# A nanobody on the helical face of an Hpt domain

The surface covered by this binder was a stretch of helices on an Hpt domain-containing protein from Roseibacillus ishigakijimensis, with nonpolar side chains set among charged ones. The binder was a nanobody, numbered here sequentially along its chain. Every structure and binding outcome described was predicted by computation, and none was measured.

Target sequence: MTMDDLIDEDYLQSLGGREDEEIGLVLEDFLSGLPDSAHSLRQRLEAGERERVREEAHALKGSARMCGFAAIGNKAAELEEMAAGGQALPEGEQWSEDVVKLGEATQRALR

Starting nanobody: EVQLVESGGGVVQPGGSLRLSCVASRIFDNSDATAWYRQTPGNQRDWLATIMSNDLKLYADSVKGRFTVSRDNAKNTVYLQMNSLRPEDTALYYCRDMADDYWGQGTLVTVSS

In silico complex, binder last:
């Protein structure tokens, strides 16, 4: 997975660039909270709470895309679509681990 | 599946104020991150302000201190309060839903003597 897959640099540049102090703080705030978001979704997935999964995946998608975190946003969008469409939901533990790994990769790419 | 409707545009003198509204048609999507943009003829849309789902706010340097973005989740509405308006603020103003990348149709603001 390349940096272009993780981070939408053109989008972030349109806001003033990720070197802007305020932008950087928002990006780091999102990433620091990501494990908690992943854990919440894991619990919803394990409980079979399909509408809650859809709602939380949608919120994660929006927040990630606002930060320019394309891979995390797309991962959340896929889950939202599965939940909305009545498809079988992924295993909660694996899905959560994949999201946390994406967050770690994104953190490294920001350097 | 989401419709965004901007309102509150109009004609105002330099130094004046306007408050724009962006209403989303889906009541249950009020957690979405919302951004404001503006466009003058022949130019690309310029980003102005963003309000995050957790209420953190970002502003472009050109409007910082003059514009304030806010949200009323009960009304599924995001506002842009515009103060100290200048002729160069004349533009078509749009809101954008970041989760699904929807845009409204725009509301015209004219700042003229």
């Amino acid at each position: 997975m390349t940096m272009d897959d993780l981070i939408d640099e053109d989008y972030l540049q349109s806001l003033g660039g990720r070197e802007d102090e305020e932008i950087g703080l928002v990006l780091e705030d999102f990433l620091s909270g990501l494990p908690d978001s992943a854990h919440s979704l894991r619990q919803r997935l394990e409980a079979g709470e399909r509408e809650r999964v859809r709602e939380e995946a949608h919120a994660l998608k929006g927040s990630a895309r606002m930060c320019g975190f394309a891979a995390i946003g797309n991962k959340a969008a896929e889950l939202e679509e599965m939940a909305a469409g009545g498809q079988a939901l992924p295993e909660g533990e694996q899905w959560s681990e994949d999201v946390v790994k994406l967050g770690e990769a994104t953190q490294r790419a920001l350097r | 599946e989401v419709q965004l409707v901007e309102s509150g545009g109009g004609v105002v003198q330099p130094g004046g104020s306007l408050r724009l509204s962006c209403v989303a048609s889906r009541i249950f999507d009020n957690s979405d991150a919302t951004a404001w943009y503006r466009q003058t003829p022949g130019n690309q849309r310029d980003w102005l302000a963003t309000i995050m789902s957790n209420d953190l706010k970002l502003y472009a340097d050109s409007v910082k201190g003059r514009f304030t973005v806010s949200r009323d989740n009960a009304k599924n509405t995001v506002y842009l309060q515009m103060n100290s308006l200048r002729p160069e603020d004349t533009a078509l103003y749009y809101c954008r839903d970041m989760a699904d990348d929807y845009w409204g149709q725009g509301t015209l603001v004219t700042v003229s003597s």

At the start, the target's Met66 touched all three binding loops, through Ala33 of CDR1, Thr50 and Met52 of CDR2, and Met98 of CDR3. The target's Tyr11, Leu15 and Val26 offered further nonpolar surface, while its Glu22 and Lys61 formed salt bridges with the binder's Lys64 and Asp100. Each design was made from the best design so far and compared with it.

## CDR3 and its neighboring loops

For the first design, with Ser31→Leu in CDR1 and Met98→Phe in CDR3, binding was expected to be stronger than at the start. Binder position 31 had no steady contact before or after. Phe98 kept the methionine's contacts with target Tyr11 and Met66 and added Arg65, a setting that suits a flat ring. Elsewhere, binder Asp29 gained a salt bridge to target Arg54, and binder Ala33 and Ala99 settled against target Gly62 and His58. The ring seemed the likelier contributor, though the mutations were not separated. Both were carried forward.

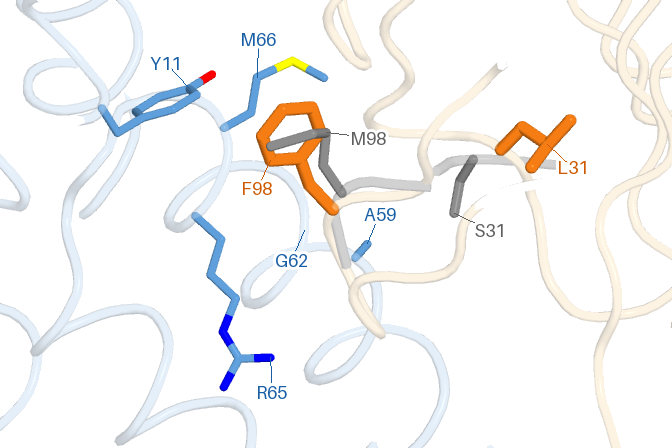
Met98→Phe and Ser31→Leu near target Tyr11, Gly62, Arg65 and Met66, with old side chains in gray, new ones in orange and target residues in blue. Dashes in these pictures mark polar contacts in a single prediction; only those that persist from model to model count as bonds in the text.

After Asp32→Tyr in CDR1 and Arg96→Asp in CDR3, the binder was predicted to bind far more loosely. Either residue at binder position 32 only grazed target Ala59, and Asp96 lost the arginine's faint contact with target Tyr11. The whole binder shifted, giving up its salt bridge to target Arg54, its packing on Gly62 and its hydrogen bond to Ser63. Either the added bulk or the charge reversal could have moved it.

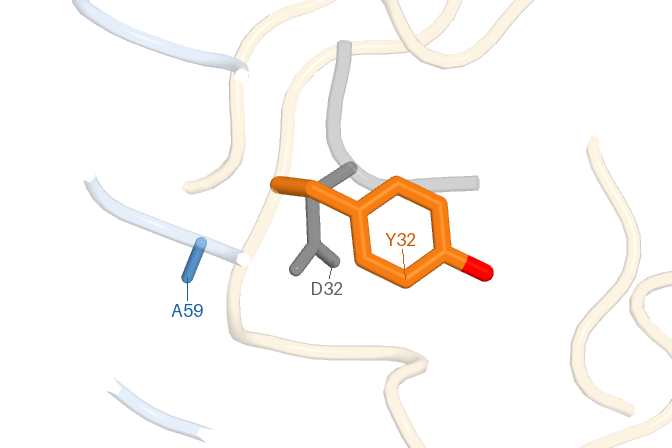
Asp32→Tyr beside target Ala59.

The binder bearing Leu58→Phe in CDR2 and Phe98→Arg was predicted to engage the target less tightly than the best design so far. Phe58 covered the same target residues as the leucine: Glu22, Ile23 and Val26. Arg98 kept the ring's partners and added a salt bridge to target Asp8 and a hydrogen bond to the backbone of target Arg65, while binder Ala33 left Gly62. The new polar bonds may not have repaid the cost of removing water from a charge, although Phe58 could have shared the blame.

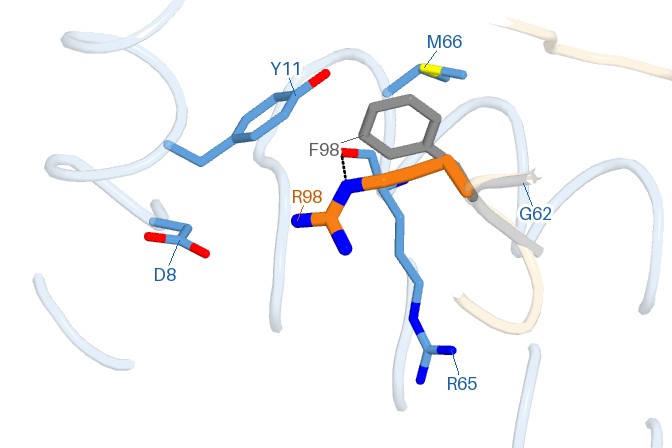
Phe98→Arg among target Asp8, Tyr11, Arg65 and Met66.

For the Arg96→Trp design, expected binding was much weaker. The tryptophan found no steady partner where the arginine had brushed target Tyr11. Although binder Phe98 picked up target Gly62, Ala33 lost it, and the hydrogen bonds from binder Ser53 to target Ser63 and from the Ala99 backbone to target Arg65 disappeared. Such scattered losses suggested that Arg96 helped hold the binder's loops in shape.

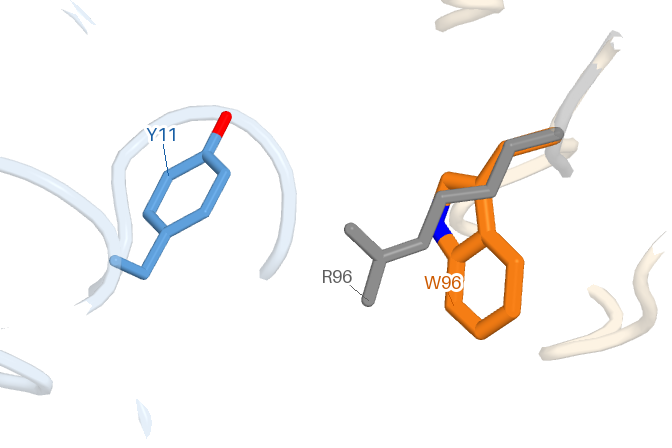
Arg96→Trp near target Tyr11.

With Phe98→Asp, the binder was computed to hold on far more weakly, and it could not be placed on the target with confidence. The phenylalanine had lain against target Tyr11, Arg65 and Met66. A short, strongly hydrated carboxylate would be a poor cover for that surface, even with an arginine nearby.

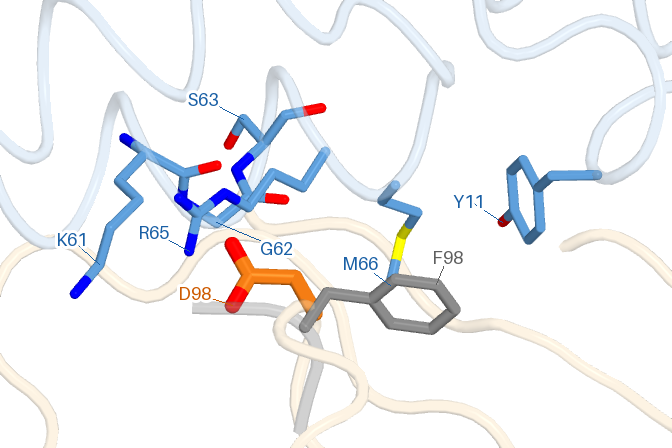
Phe98→Asp, with the variant laid onto the earlier design's pose, near target Tyr11, Lys61, Arg65 and Met66.

The design combining Leu56→Tyr in CDR2 with Phe98→Arg was predicted to engage the target much less tightly, again without a reliable binding position. Leu56 had rested on target Val26 and Asp29, so two packing residues had been replaced at once. Arg98 had been compatible with a defined complex in the earlier pairing, which hinted that Tyr56 added a difficulty of its own.

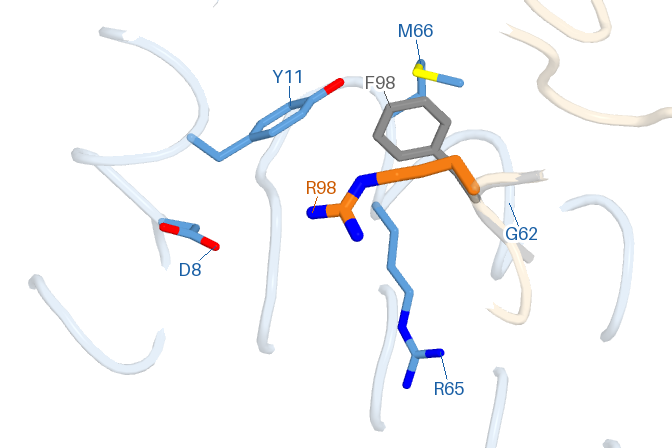
Phe98→Arg near target Asp8, Tyr11, Arg65 and Met66.

For Phe98→Leu, binding was expected to be far weaker than that of the best design so far, and no trustworthy arrangement of the complex emerged. Being hydrophobic was apparently not enough. Phenylalanine and the original methionine both reach farther than leucine, whose short, branched shape may have failed to span target Tyr11 and Met66.

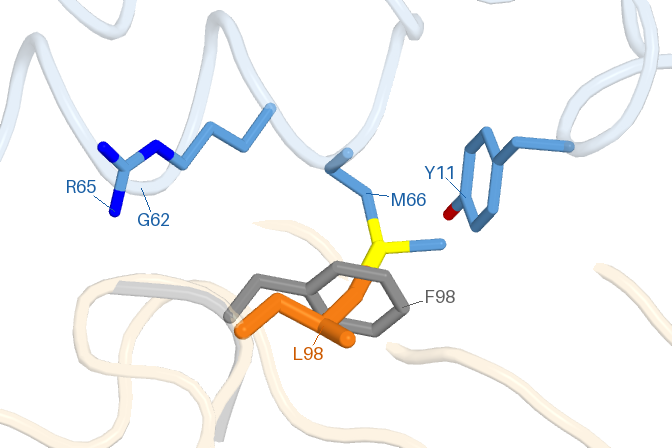
Phe98→Leu near target Tyr11, Gly62, Arg65 and Met66.

## The edges of the site and the base of CDR3

After Phe28→Glu and Asp29→Asn in CDR1, the binder was predicted to bind about as before. Phe28 had only skimmed target Arg54, and Glu28 made no steady contact. Asn29 gave up the salt bridge to Arg54 and merely brushed target His58. That ion pair seemed to be worth little, as is common where water competes for both charges. With no clear gain, neither mutation was kept.

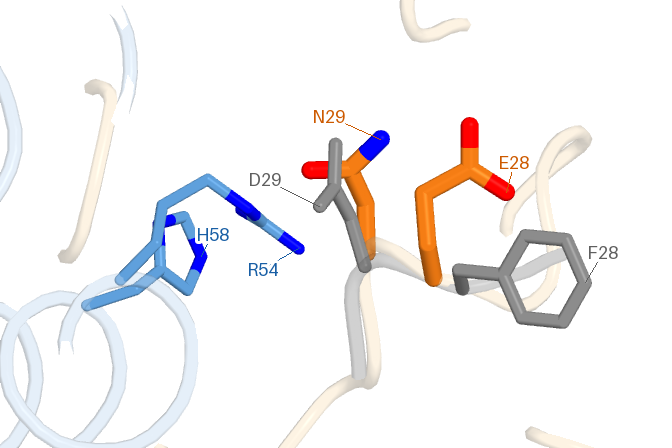
Phe28→Glu and Asp29→Asn near target Arg54 and His58.

The binder carrying Leu56→Gly and Leu58→Trp in CDR2 was modelled as engaging the target less tightly. Glycine abandoned the packing on target Val26 and Asp29. The tryptophan kept Val26 but exchanged target Glu22 and Ile23 for Leu15 and Met66. A large ring in one place evidently did not make up for a missing side chain in another, and either mutation may have been costly.

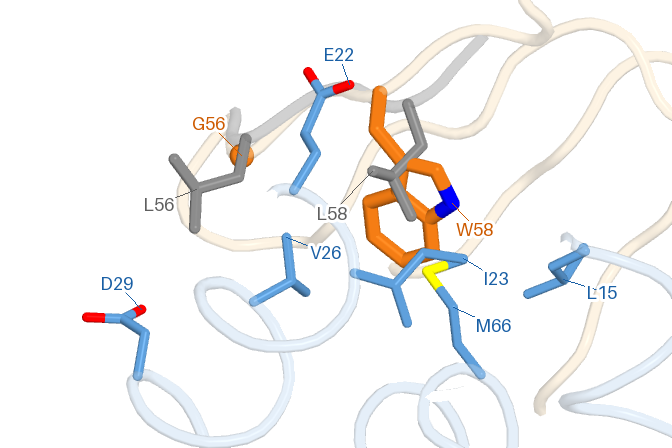
Leu58→Trp and Leu56→Gly near target Leu15, Glu22, Ile23, Val26, Asp29 and Met66.

For Arg96→Ile, the prediction was much weaker binding. Isoleucine had no steady contact with the target. As with tryptophan, binder Phe98 gained target Gly62 while the hydrogen bonds to target Ser63 and Arg65 were lost, and this time binder Asp100 also parted from target Lys61. Since the arginine itself hardly reached Tyr11, an indirect role in supporting CDR3 best fitted all three replacements.

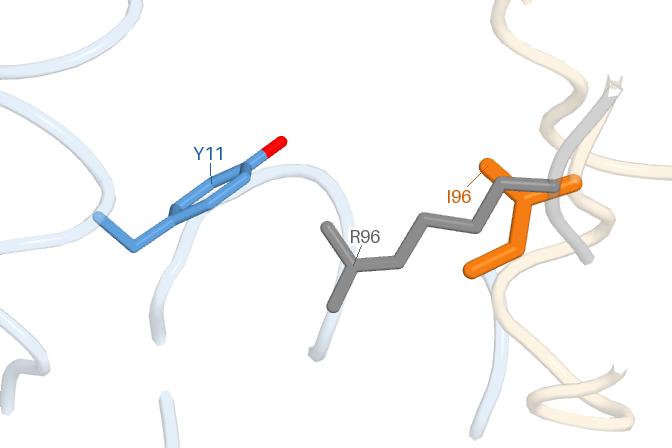
Arg96→Ile near target Tyr11.

After Thr34→Val in CDR1 and Leu56→Arg, the binder was expected to bind more loosely. Binder position 34 stayed at the fringe of target Met66. Arg56 retained target Val26 and turned the contact with target Asp29 into a salt bridge, while binder Asp32 and Phe98 gained packing on target Ala59 and Gly62. The contacts did not explain the decline, and the mutations were not tested apart.

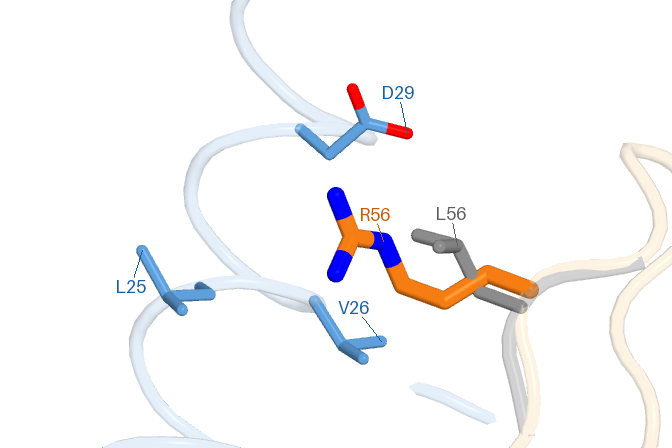
Leu56→Arg beside target Leu25, Val26 and Asp29.

## CDR1 and CDR2 over the target's Gly62 and Met66

The binder bearing Ala33→Pro in CDR1 was predicted to engage the target more tightly than the best design so far, and the mutation was carried forward. Proline sat on target Gly62 and Met66 just as alanine had, but neighboring binder Asp32 now packed against target His58 and hydrogen-bonded to it. CDR2 meanwhile lost its hydrogen bonds to target Ser63 and Asp29, along with the packing of Leu56 on that aspartate. Proline restricts the backbone, and it may have steadied CDR1 while fitting closely over the glycine, which has no side chain.

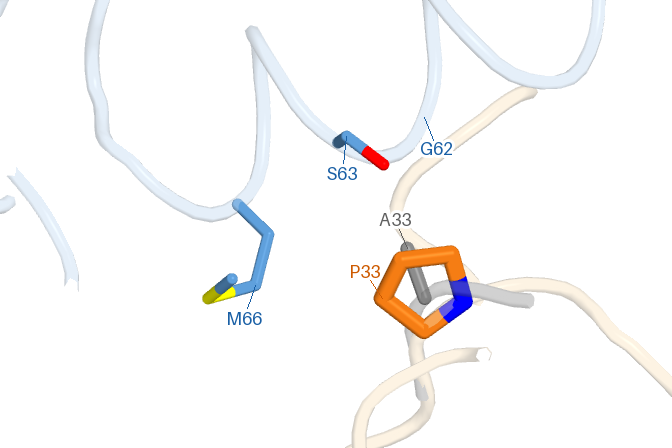
Ala33→Pro against target Gly62, Ser63 and Met66.

For the design with Phe28→Leu and Pro33→Arg, binding was expected to be far weaker. Leu28 lost the phenylalanine's light touch on target Arg54. Arg33 spread over target Ala59, Gly62, Ser63 and Met66 without finding an acidic partner. Binder Asn54 regained its hydrogen bond to target Asp29, but binder Asp32 came away from target His58. A long, charged side chain probably crowded this close approach, although Leu28 may have contributed.

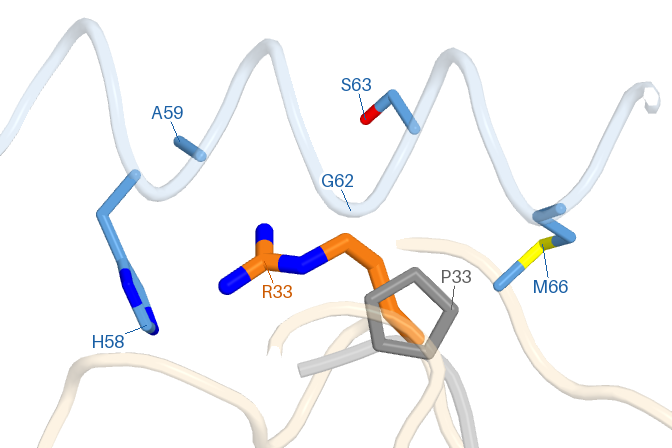
Pro33→Arg near target His58, Ala59, Gly62, Ser63 and Met66.

After Pro33→Thr, the binder was predicted to bind less tightly. Threonine kept target Gly62 and Met66 and added a hydrogen bond to target Ser63, which binder Met52 and Ser53 also contacted. Once more, however, binder Asp32 lost its hold on target His58. The trade suggested that the loop shape favored by proline mattered more than extra bonds to the serine.

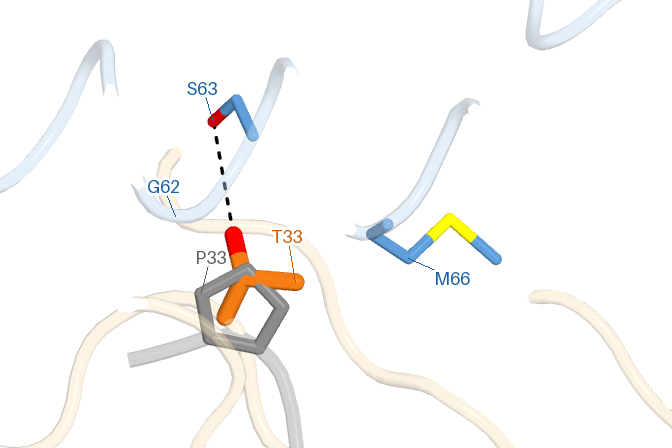
Pro33→Thr beside target Gly62, Ser63 and Met66.

The binder with Met52→Ala in CDR2 was modelled as engaging the target more tightly, and it became the best design so far. Methionine had touched target Val26 and Met66, whereas alanine touched only Met66. Binder Leu56 now packed on Val26, and binder Phe98 on target Arg65. Trimming a long, flexible side chain may have let its neighbors seat better, with less motion to be frozen on binding.

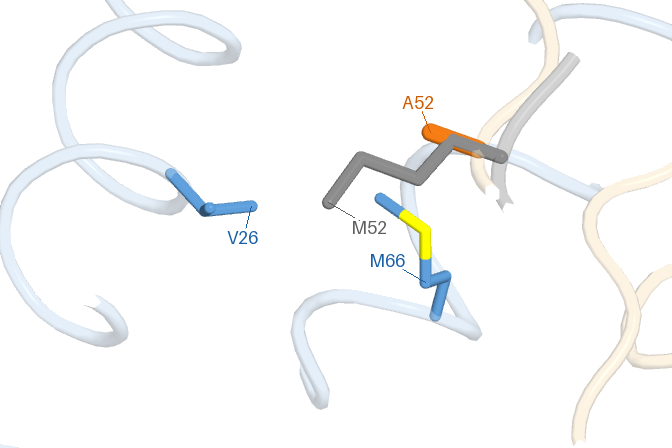
Met52→Ala near target Val26 and Met66.

## The loops along the helix from target Arg54 to Met66

For Phe28→Lys together with Phe98→Trp, expected binding was weaker than that of the best design so far. By this stage Phe28 lay against target Arg54, Glu55 and His58, and lysine kept none of those contacts. Trp98 covered target Tyr11, Arg65 and Met66 as phenylalanine had, and binder Asn54 gained a hydrogen bond to target Asp29. The lost CDR1 packing was the most visible cost, though a poorer fit of the larger ring could not be excluded.

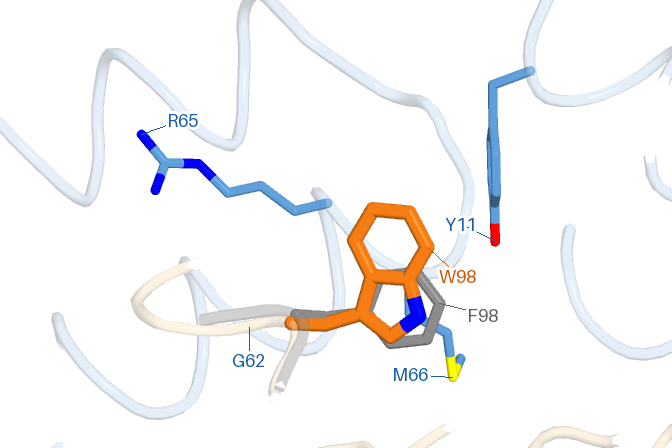
Phe98→Trp near target Tyr11, Gly62, Arg65 and Met66.

After Phe98→Tyr, the binder was computed to bind much as before. The ring stayed on target Tyr11 and Met66, gaining a hydrogen bond to Tyr11 but losing its packing on target Arg65. These changes may have roughly cancelled, and phenylalanine was retained.

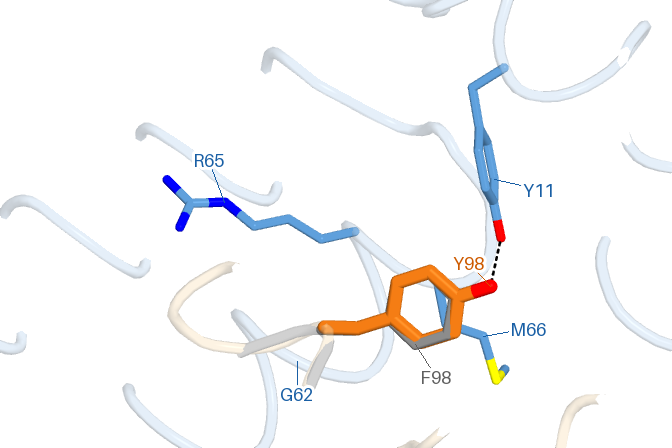
Phe98→Tyr near target Tyr11, Gly62, Arg65 and Met66.

The binder bearing Pro33→Leu was predicted to engage the target far less tightly. It moved to a different position, with Leu33 on target Tyr11 and Arg65 instead of Gly62 and Met66. Binder Tyr37 found target Ser14, but Asp32 lost its hydrogen bond to target His58, binder Leu58 left target Val26, and Phe98 left Met66. The space over Gly62 was apparently too shallow for leucine.

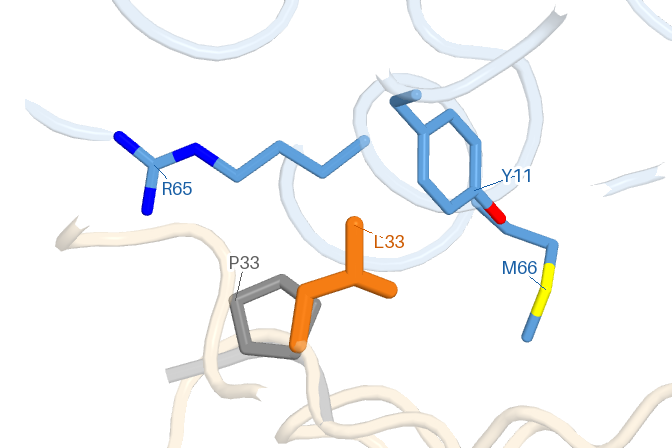
Pro33→Leu, with the old binder laid onto the new pose, near target Tyr11, Arg65 and Met66.

For Asn54→His in CDR2 with Ala99→Glu in CDR3, binding was expected to be much weaker. Binder position 54 lost only a marginal contact with target Asp29. Glu99 preserved the alanine's packing on target His58 and its backbone hydrogen bonds to Lys61 and Arg65, adding a salt bridge to Lys61 and hydrogen bonds to His58 and the Gly62 backbone. It also replaced binder Asp100 as the negative charge close to target Glu80. Confining a carboxylate there may have cost more than the new bonds returned, but its effect was not separated from that of His54.

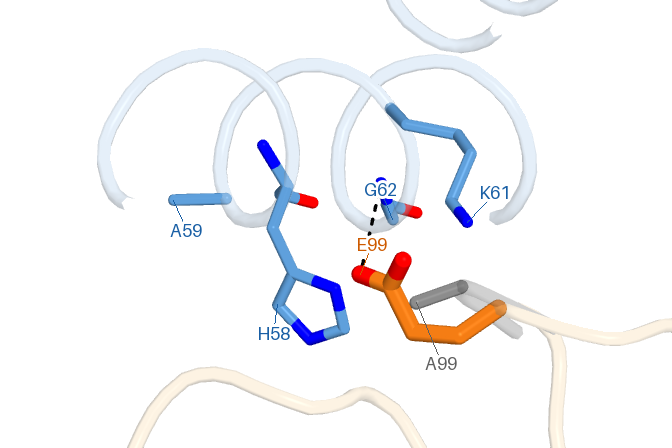
Ala99→Glu among target His58, Ala59, Lys61 and Gly62.

## What the target asked of a binder

The best design overall carried Ser31→Leu, Ala33→Pro, Met52→Ala and Met98→Phe. It was predicted to bind far better than the starting nanobody, with a confidently modelled interface.

Final nanobody: EVQLVESGGGVVQPGGSLRLSCVASRIFDNLDPTAWYRQTPGNQRDWLATIASNDLKLYADSVKGRFTVSRDNAKNTVYLQMNSLRPEDTALYYCRDFADDYWGQGTLVTVSS

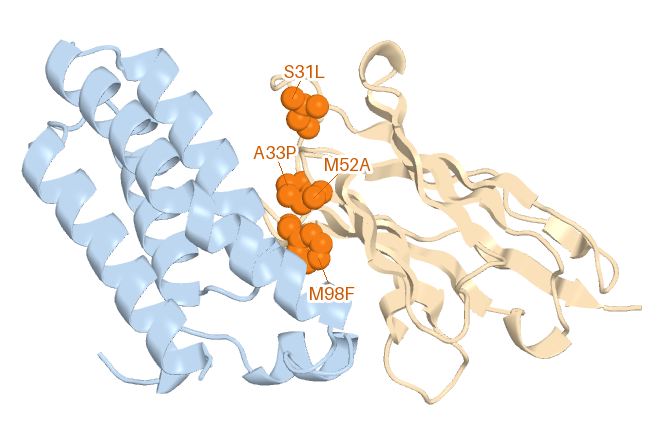
The whole final complex, with the target in pale blue, the binder in pale orange and the side chains that differ from the start as orange spheres.

The predictions favored a close, largely nonpolar fit around the target's Met66. At binder position 98 they preferred phenylalanine or tyrosine lying against target Tyr11 and Met66. Position 33 did best with compact, rigid proline over target Gly62, and position 52 did better with alanine than with methionine. Arg96 was worth preserving despite its minimal contact with the target.

Around this center, binder Phe28 and Asp32 met target His58, Trp47 covered target Leu15, and Thr50 touched Met66. Binder Leu56 and Leu58 covered target Val26, and no design that replaced either improved, though each held a second mutation. The Ala99 backbone bonded to target Lys61 and Arg65. Salt bridges from binder Lys64 to target Glu22 and from Asp100 to target Lys61 were present at both start and finish, but neither binder residue was tested.

The predictions argued against leucine or aspartate at binder position 98, long or branched side chains at 33, and the replacements tried at 96. They also gave little reason to add charges simply to make salt bridges, since every design that placed a new charged residue against an opposite charge on the target was expected to bind more weakly.